# A Nanobody on the Helix-and-Strand Face of a GSKIP Domain Protein

The surface covered here belongs to a GSKIP domain-containing protein from Harpellales. It joins one side of a helix to a neighboring strand, with greasy patches set among charged side chains. The binder is a nanobody, which reaches this surface with its three variable loops (CDRs). Structures and binding changes alike are computed by a model, not measured in a lab.

Target sequence: MFSANDELNETIKEHLYGISTCKMIELKDGNARALLKLLEGDELLIELSEKYYRIIEIKNSNNPNLFKLNYNYESLTALLRDSSMKFQDQMYKELVSKLEKFA

Starting binder sequence: QVQLQESGGGTVQPGGSLKLSCSAAPEITSLILQMGWFRQAPGQEREFVAGINFFNDITYYADSVKGRFTISRDNAMNAVYLQMNSVKAEDTAVYYCAASFSSRISPEPEDYDYWGQGTQVTVSS

A model of the two together, with the target as the first chain:
């Protein structure tokens, strides 16, 4: 059985190609949190709770209005696509790389 | 409530070998993104020895131990090992296991979230 921490940890690992760094934050309440540093340099505190991913705090940003605070995303991918143009670029490169292996 | 437990310390002759082990408690394994080893000799500050990322298995070593020490991990157990070969008198220290919730490897002790209690390694003839 996976905890919220297990799910967030594994999902973050799958997205590290498009994030600068992250730090897991210990919680004991069945939720999971991580501090994400986007490739743009912005730092976001995110939370996985009740199957939704949300930005619960913008820790560091020159342009905080780009982010939807407390909006429920269905996946970390959706959150990152909506929050980071550089993530979108890396995700596209990752997809093209996988397709070229099959072509 | 021990979160990280080291084992394998002891006395070894110069030029000999010793293997240290560290295991993480189950309740923190889902938070760990990397683990490493530090050491502290009497009268000195705790210094980085080796580290390993849990997501890509890339390893890092302090210059003083490169070629002599090898860090590895057991994927199934969230445990790390430090194989110490060709040990020298200057390797005498208390060795600490450390775990980090950050994806960034760091030689700085303050960047680590949990620490073991340490295991003594003594190199003497």
């Amino acid at each position: 059985m996976f905890s919220a921490n297990d799910e967030l940890n594994e999902t973050i690992k799958e997205h590290l190609y498009g994030i600068s760094t992250c730090k897991m934050i210990e919680l004991k309440d069945g939720n999971a949190r991580a501090l994400l540093k986007l490739l743009e340099g912005d730092e976001l505190l995110i939370e996985l709770s009740e199957k939704y991913y949300r930005i619960i705090e913008i820790k560091n940003s020159n342009n905080p209005n780009l982010f939807k605070l407390n909006y429920n995303y269905e996946s970390l991918t959706a959150l990152l696509r909506d929050s980071s143009m550089k993530f979108q670029d890396q995700m596209y490169k990752e997809l093209v790389s996988k397709l070229e292996k099959f072509a | 409530q021990v979160q990280l437990q080291e084992s394998g310390g002891g006395t070894v002759q110069p030029g000999g070998s010793l293997k240290l082990s560290c295991s993480a408690a189950p309740e923190i394994t889902s938070l760990i993104l990397q683990m490493g080893w530090f050491r502290q000799a009497p009268g000195q500050e705790r210094e980085f020895v080796a580290g390993i990322n849990f997501f890509n298995d890339i390893t890092y070593y302090a210059d003083s131990v490169k070629g002599r020490f090898t860090i590895s991990r057991d994927n199934a157990m969230n445990a790390v090992y430090l194989q110490m070969n060709s040990v020298k008198a200057e390797d005498t220290a208390v060795y600490y296991c450390a775990a980090s919730f950050s994806s960034r490897i760091s030689p700085e002790p303050e960047d680590y979230d949990y620490w073991g209690q340490g295991t003594q390694v003594t190199v003497s003839s």

Numbering is sequential along each chain. In the starting model, CDR1 lies over the helix and the strand: S30 meets the target's N5, D6 and N9, L31 covers M24 and E26, and L33 sits against K13 and M24. From CDR2, F55 rests on the target's K13 and L16. In CDR3, F101 and S103 pair backbone to backbone with the target's M24 and C22, S102 touches K23, D113 forms a salt bridge with K23, and Y114 hydrogen-bonds to E26. Each mutant below is made from the running best and compared with it.

## 1. S102→T

Incorporating S102→T will, by prediction, reduce affinity. This CDR3 serine rests against the target's K23. The threonine only grazes K23 and C22. The extra methyl group probably fits poorly here, and the starting design remains the running best.

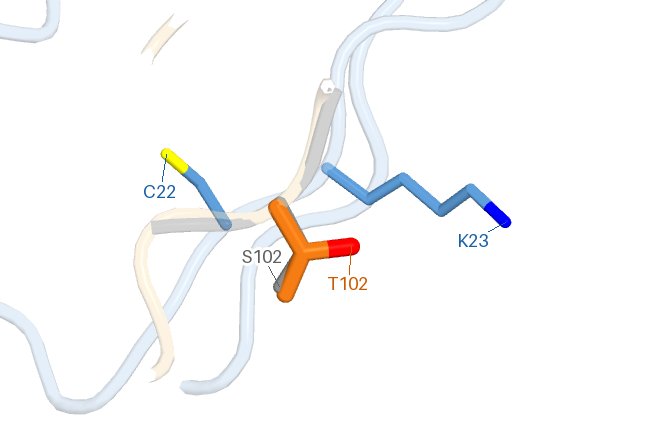
Close-up of S102→T near the target's C22 and K23, with the old side chain gray, the new one orange and the target blue. In every panel, a dashed line is a polar contact in that particular model; a bond that most other predictions lack is treated as absent in the text.

## 2. F55→Y

In our computational screen, F55→Y is predicted to leave binding about unchanged. The CDR2 ring rests on the target's K13 and L16 before and after the mutation. Tyrosine is still a large aromatic residue, which likely explains the tie. The running best keeps F55.

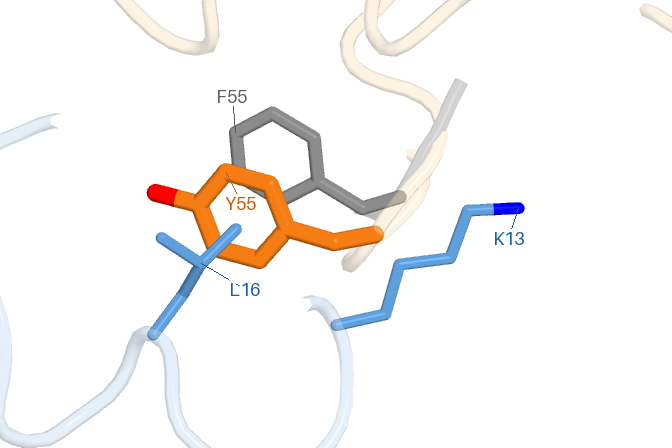
Close-up of F55→Y beside the target's K13 and L16.

## 3. F55→L/F101→L/S102→T

When F55→L/F101→L/S102→T is applied, predicted contact with the target should weaken drastically. F55 covers K13 and L16, F101 lies on M24 and pairs with its backbone, and S102 touches K23. The model finds no reliable placement for the mutant, so its contacts cannot be read. Losing two aromatic rings at once may be costly, but the three mutations are not separated. The running best stands.

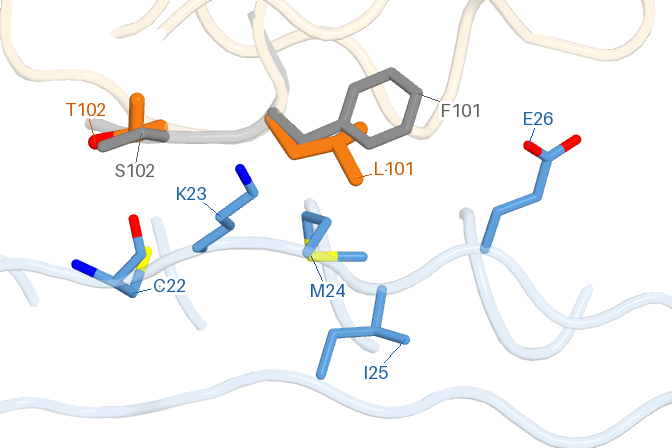
Close-up of F101→L and S102→T, laid onto the earlier pose, near the target's C22, K23, M24, I25 and E26.

## 4. L33→T/F101→W/S103→K

My guess, following the model, is that L33→T/F101→W/S103→K weakens binding severely. L33 in CDR1 gives the target's K13 and M24 a greasy partner, F101 covers M24, and S103 hydrogen-bonds to the backbone of C22 through both its own backbone and its side chain. The mutant has no dependable pose. It swaps a greasy residue for a polar one and adds bulk in CDR3, and any of these changes could be responsible. The running best is unchanged.

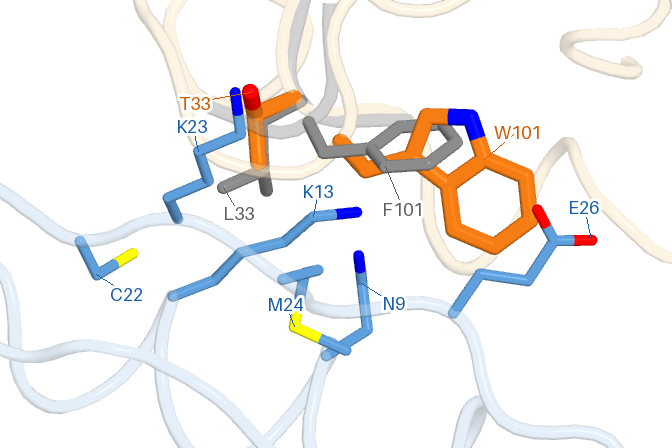
Close-up of L33→T and F101→W, laid onto the earlier pose, near the target's N9, K13, C22, K23, M24 and E26.

## 5. D113→G

The binder is changed by D113→G. What follows for binding is severe impairment, according to the prediction. D113, in CDR3, forms a salt bridge with the target's K23. Glycine has no side chain to replace it, and the complex can no longer be modelled with confidence. Loss of the negative charge facing a lysine is the likely reason. D113 stays in the running best.

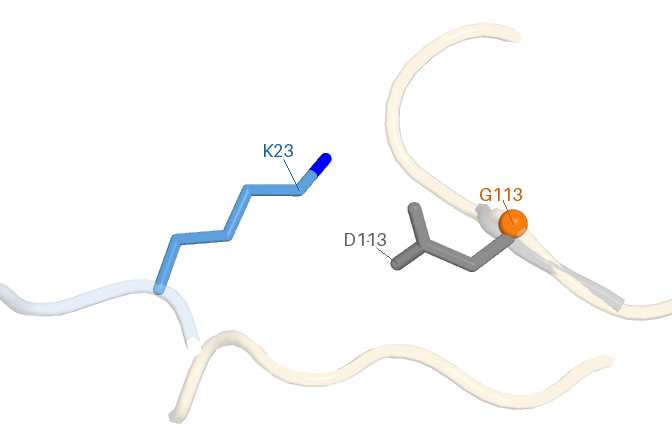
Close-up of D113→G, laid onto the earlier pose, near the target's K23.

## 6. L33→P

Incorporating L33→P will reduce predicted affinity by a wide margin. The CDR1 leucine sits against the target's K13 and M24, whereas the proline mutant yields no trustworthy pose. Proline stiffens the chain, so the loop itself may be disturbed. The running best retains L33.

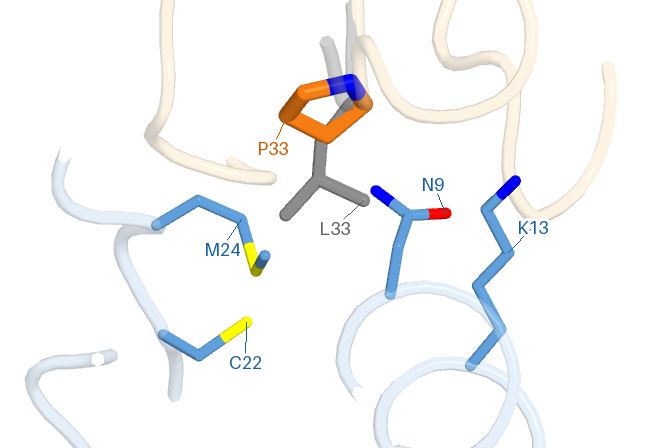
Close-up of L33→P, laid onto the earlier pose, near the target's N9, K13, C22 and M24.

## 7. L31→A

In our computational screen, L31→A is predicted to weaken binding greatly. L31, also in CDR1, covers the target's M24 and the carbon chain of E26. With alanine there, the model cannot settle the interface. The small side chain probably leaves too little greasy surface for M24. The running best carries on with L31.

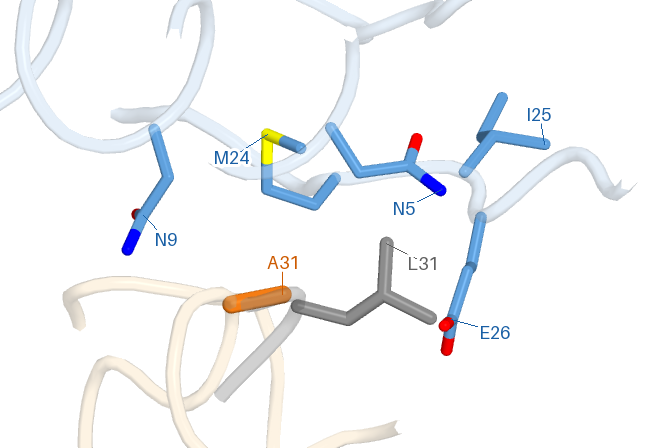
Close-up of L31→A near the target's N5, N9, M24, I25 and E26.

## 8. N56→R

When N56→R is applied, contact with the target should strengthen, the model predicts. N56, in CDR2, has no lasting contact with the target. The arginine side chain hydrogen-bonds to the backbone of the target's I19 and S20. Nearby, F55 now also reaches I12 and C22, while L33 lets go of K13. The longer, polar side chain probably reaches backbone that asparagine cannot. This mutant becomes the running best.

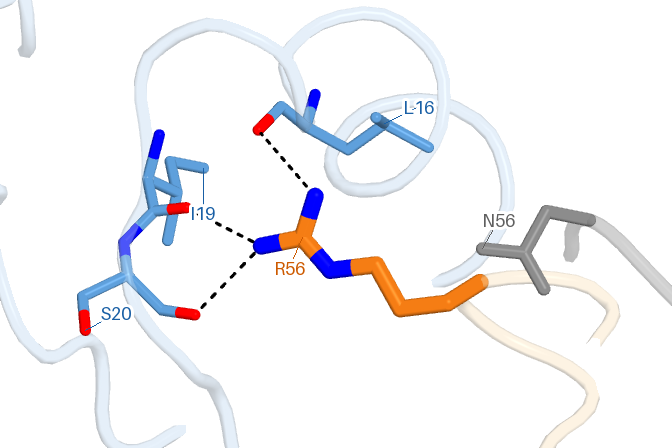
Close-up of N56→R near the target's L16, I19 and S20.

## 9. L33→I/F101→W/D113→N

My guess, on the model's evidence, is that L33→I/F101→W/D113→N weakens binding drastically. In the running best, L33 touches the target's C22 and M24, F101 holds M24, and D113 pairs with K23. The mutant gives no clear pose. Removing the charge of D113 is a plausible cause, though the other two mutations may share the blame. The running best keeps all three original residues.

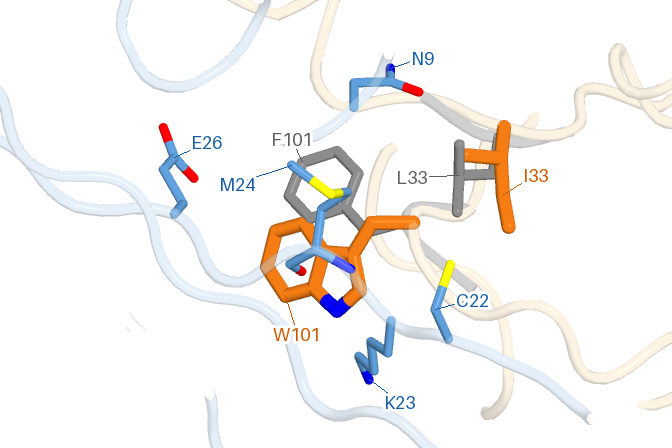
Close-up of L33→I and F101→W, laid onto the earlier pose, near the target's N9, C22, K23, M24 and E26.

## 10. S103→R/Y114→I

The binder is changed by S103→R/Y114→I. What follows for binding is severe predicted impairment. S103 hydrogen-bonds to the backbone of the target's C22, and Y114 hydrogen-bonds to E26. The model offers no reliable pose for the mutant. Isoleucine cannot make the side-chain hydrogen bond that tyrosine makes, and arginine is far bulkier than serine, so either mutation could contribute. The running best is kept.

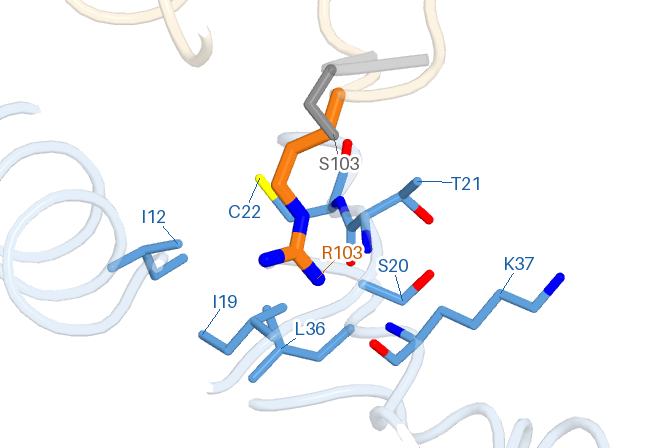
Close-up of S103→R, laid onto the earlier pose, near the target's I12, I19, S20, T21, C22, L36 and K37.

## 11. N53→D

Incorporating N53→D will, by prediction, reduce affinity. Neither residue has a lasting contact with the target from this CDR2 position, but the neighbors change: R56 loses its hydrogen bonds to the backbone of I19 and S20, and F55 loses I12. The new negative charge may draw the arginine away from the target. N53 stays in the running best.

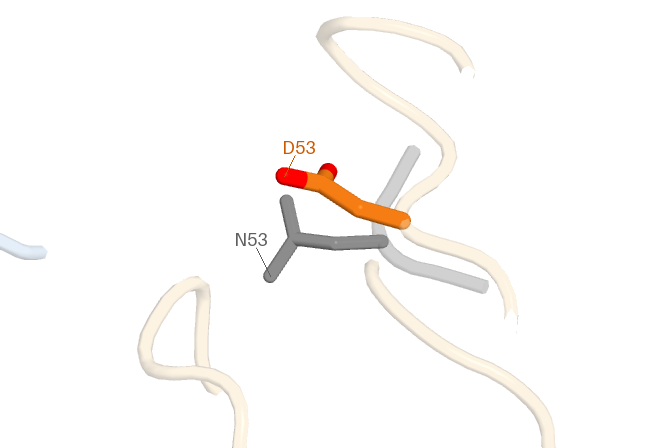
Close-up of N53→D in CDR2, where no target residue is near enough to be drawn.

## 12. S30→T/F55→L

In our computational screen, S30→T/F55→L is predicted to weaken binding severely. S30 touches the target's N5 and D6, and its backbone hydrogen-bonds to N9. F55 now spans I12, K13, L16 and C22. No confident placement emerges for the mutant. Leucine lacks the broad aromatic face of F55, which may matter, but S30→T changes at the same time. The running best holds.

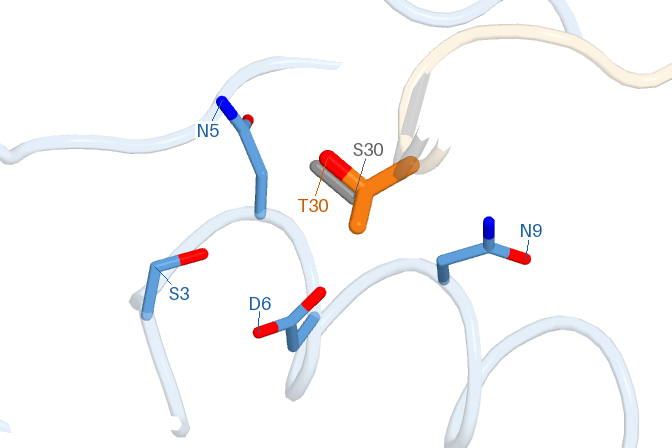
Close-up of S30→T near the target's S3, N5, D6 and N9.

## 13. F54→W/F101→M/D113→L

When F54→W/F101→M/D113→L is applied, predicted contact with the target should weaken drastically. F54, in CDR2, only brushes the target's K13, while F101 holds M24 and D113 pairs with K23. The mutant's pose is unresolved. Putting a greasy leucine where a negative charge faced K23 is a likely problem, though not an isolated one. The running best is unaltered.

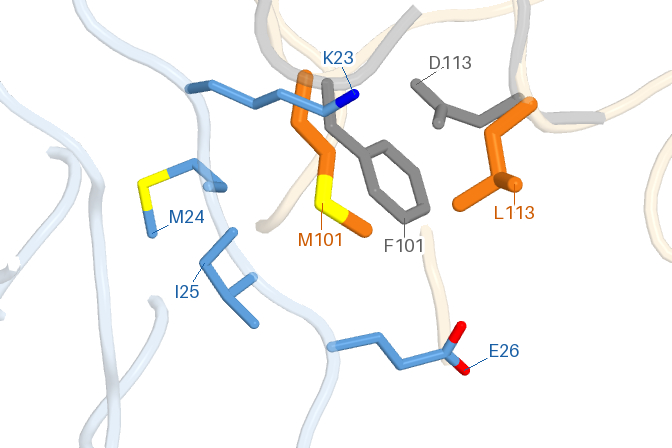
Close-up of F101→M and D113→L, laid onto the earlier pose, near the target's K23, M24, I25 and E26.

## 14. F54→N

My guess, guided by the model, is that F54→N weakens binding. Both the phenylalanine and the asparagine merely skim the target's K13, so the listed contacts do not explain the loss. The running best keeps F54.

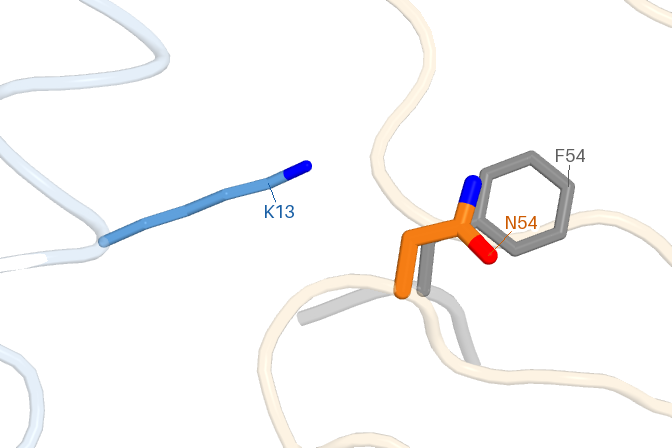
Close-up of F54→N near the target's K13.

## 15. S102→T/S106→T

The binder is changed by S102→T/S106→T. What follows for binding is enhancement, the model predicts. T102 keeps the serine's contact with the target's K23, and position 106, also in CDR3, has no lasting contact in either form. The contacts therefore do not account for the gain. S102→T lowered predicted binding in the starting design, but here it comes with S106→T and in the presence of R56, so neither mutation can be credited alone. This mutant is the new running best.

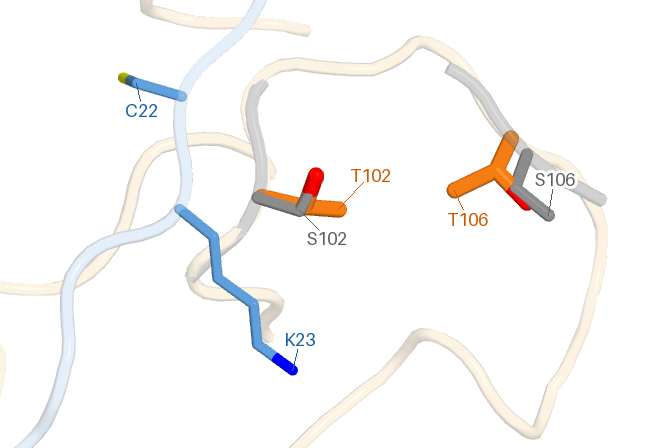
Close-up of S102→T and S106→T near the target's C22 and K23.

## 16. D113→N

Incorporating D113→N will sharply reduce predicted affinity. In the current model D113 only skims the target's K23, yet with asparagine no firm pose remains. The two side chains are similar in size, so the missing negative charge is the likelier reason. The running best retains D113.

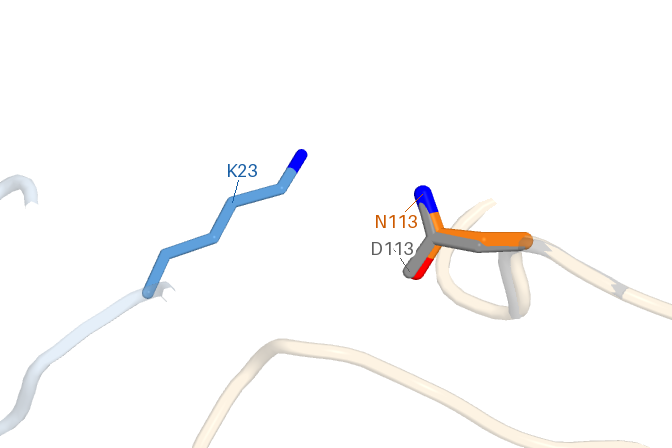
Close-up of D113→N, laid onto the earlier pose, near the target's K23.

## 17. S103→M/R104→E/P107→T

In our computational screen, S103→M/R104→E/P107→T is predicted to strengthen binding. All three sit in CDR3. M103 keeps the backbone pairing with the target's C22, gives up the serine's side-chain hydrogen bond, and spreads over L16, T21 and C22. E104 rests on T21, which R104 only grazed, and position 107 stays clear of the target. F55 gains N9, while R56 loses its bond to I19. The larger greasy surface of methionine probably helps, though the mutations are not separated. This mutant becomes the running best.

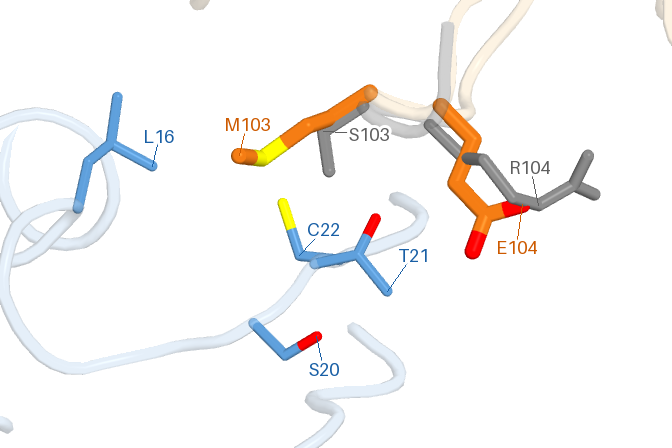
Close-up of S103→M and R104→E near the target's L16, S20, T21 and C22.

## 18. M103→T

When M103→T is applied, predicted contact with the target should weaken severely. The threonine keeps the backbone pairing with C22 and adds a side-chain hydrogen bond to that residue's backbone, but it loses L16 and T21. F55 also lets go of N9 and C22, and L31 of N5. Greasy reach seems to count for more here than an extra hydrogen bond. M103 stays in the running best.

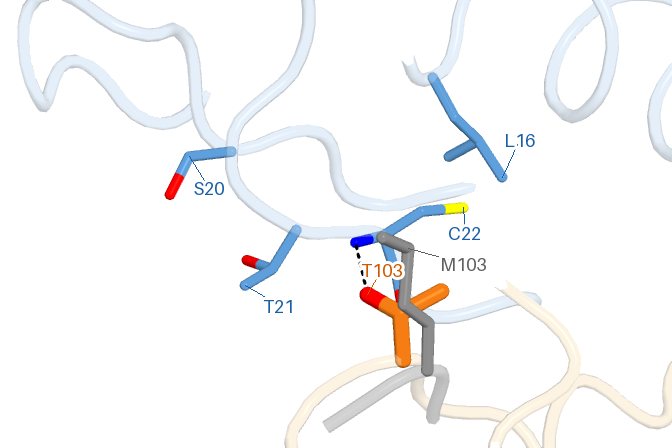
Close-up of M103→T near the target's L16, S20, T21 and C22.

## 19. I32→V/F55→N/D113→E

My guess, again from the model, is that I32→V/F55→N/D113→E weakens binding drastically. I32, in CDR1, only brushes the target's N9, and valine loses even that. N55 drops I12 and C22 and merely skims N9, K13 and L16. E113 does form a salt bridge with K23, but this does not rescue the mutant. Replacing a large aromatic ring with a small polar group is the likeliest cause, though three mutations change together. The running best stays as it was.

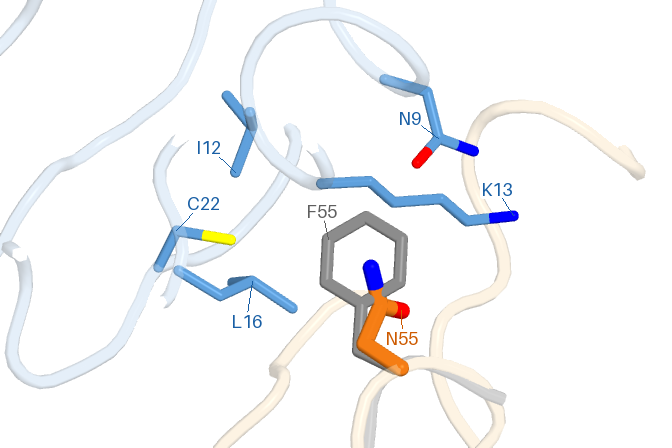
Close-up of F55→N near the target's N9, I12, K13, L16 and C22.

## The final design

The best design overall is the mutant from section 17, which carries N56→R, S102→T, S103→M, R104→E, S106→T and P107→T. It is predicted to bind far better than the starting design, with a confidently modelled interface.

Final binder sequence: QVQLQESGGGTVQPGGSLKLSCSAAPEITSLILQMGWFRQAPGQEREFVAGINFFRDITYYADSVKGRFTISRDNAMNAVYLQMNSVKAEDTAVYYCAASFTMEITTEPEDYDYWGQGTQVTVSS

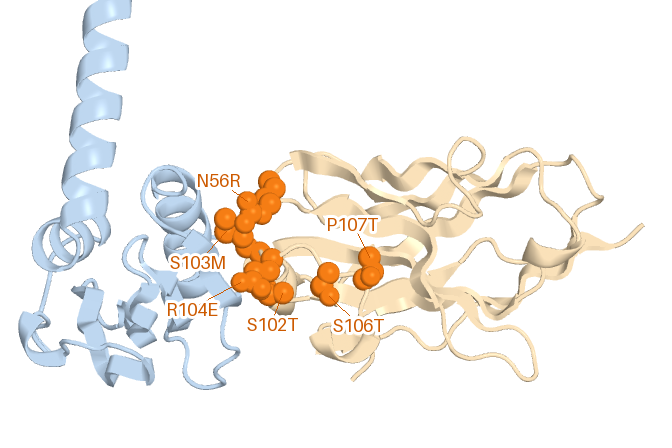
The whole final complex, with the target pale blue, the binder pale orange and the side chains that differ from the start shown as orange spheres.

## What this target wants from a binder

The predictions favor greasy side chains over the target's mixed helix-and-strand face. At 31, leucine is favored over alanine. At 33, leucine is favored and proline should be avoided; threonine and isoleucine appear only in losing combinations. At 55, phenylalanine and tyrosine score alike, while leucine and asparagine fail only in company, so a large aromatic is the safer choice. F101 holds M24 throughout, but its replacements are never tested alone.

At 103, methionine clearly beats threonine in the final background, which favors greasy length near L16, T21 and C22. At 113, a negative charge near K23 is favored: glycine and asparagine each fail alone, while glutamate remains unsettled. Arginine at 56 helps when introduced, although its hydrogen bonds are not among the final model's lasting contacts. An aspartate at 53 is best avoided, and phenylalanine is favored over asparagine at 54.

Some positions stay open. Threonine at 102 depends on its setting, and the changes at 104, 106 and 107 are never isolated, nor are those at 30 and 114. The broad lesson is to match greasy with greasy, keep a negative charge facing K23, and judge a mutation by its neighbors as well as by its own contacts.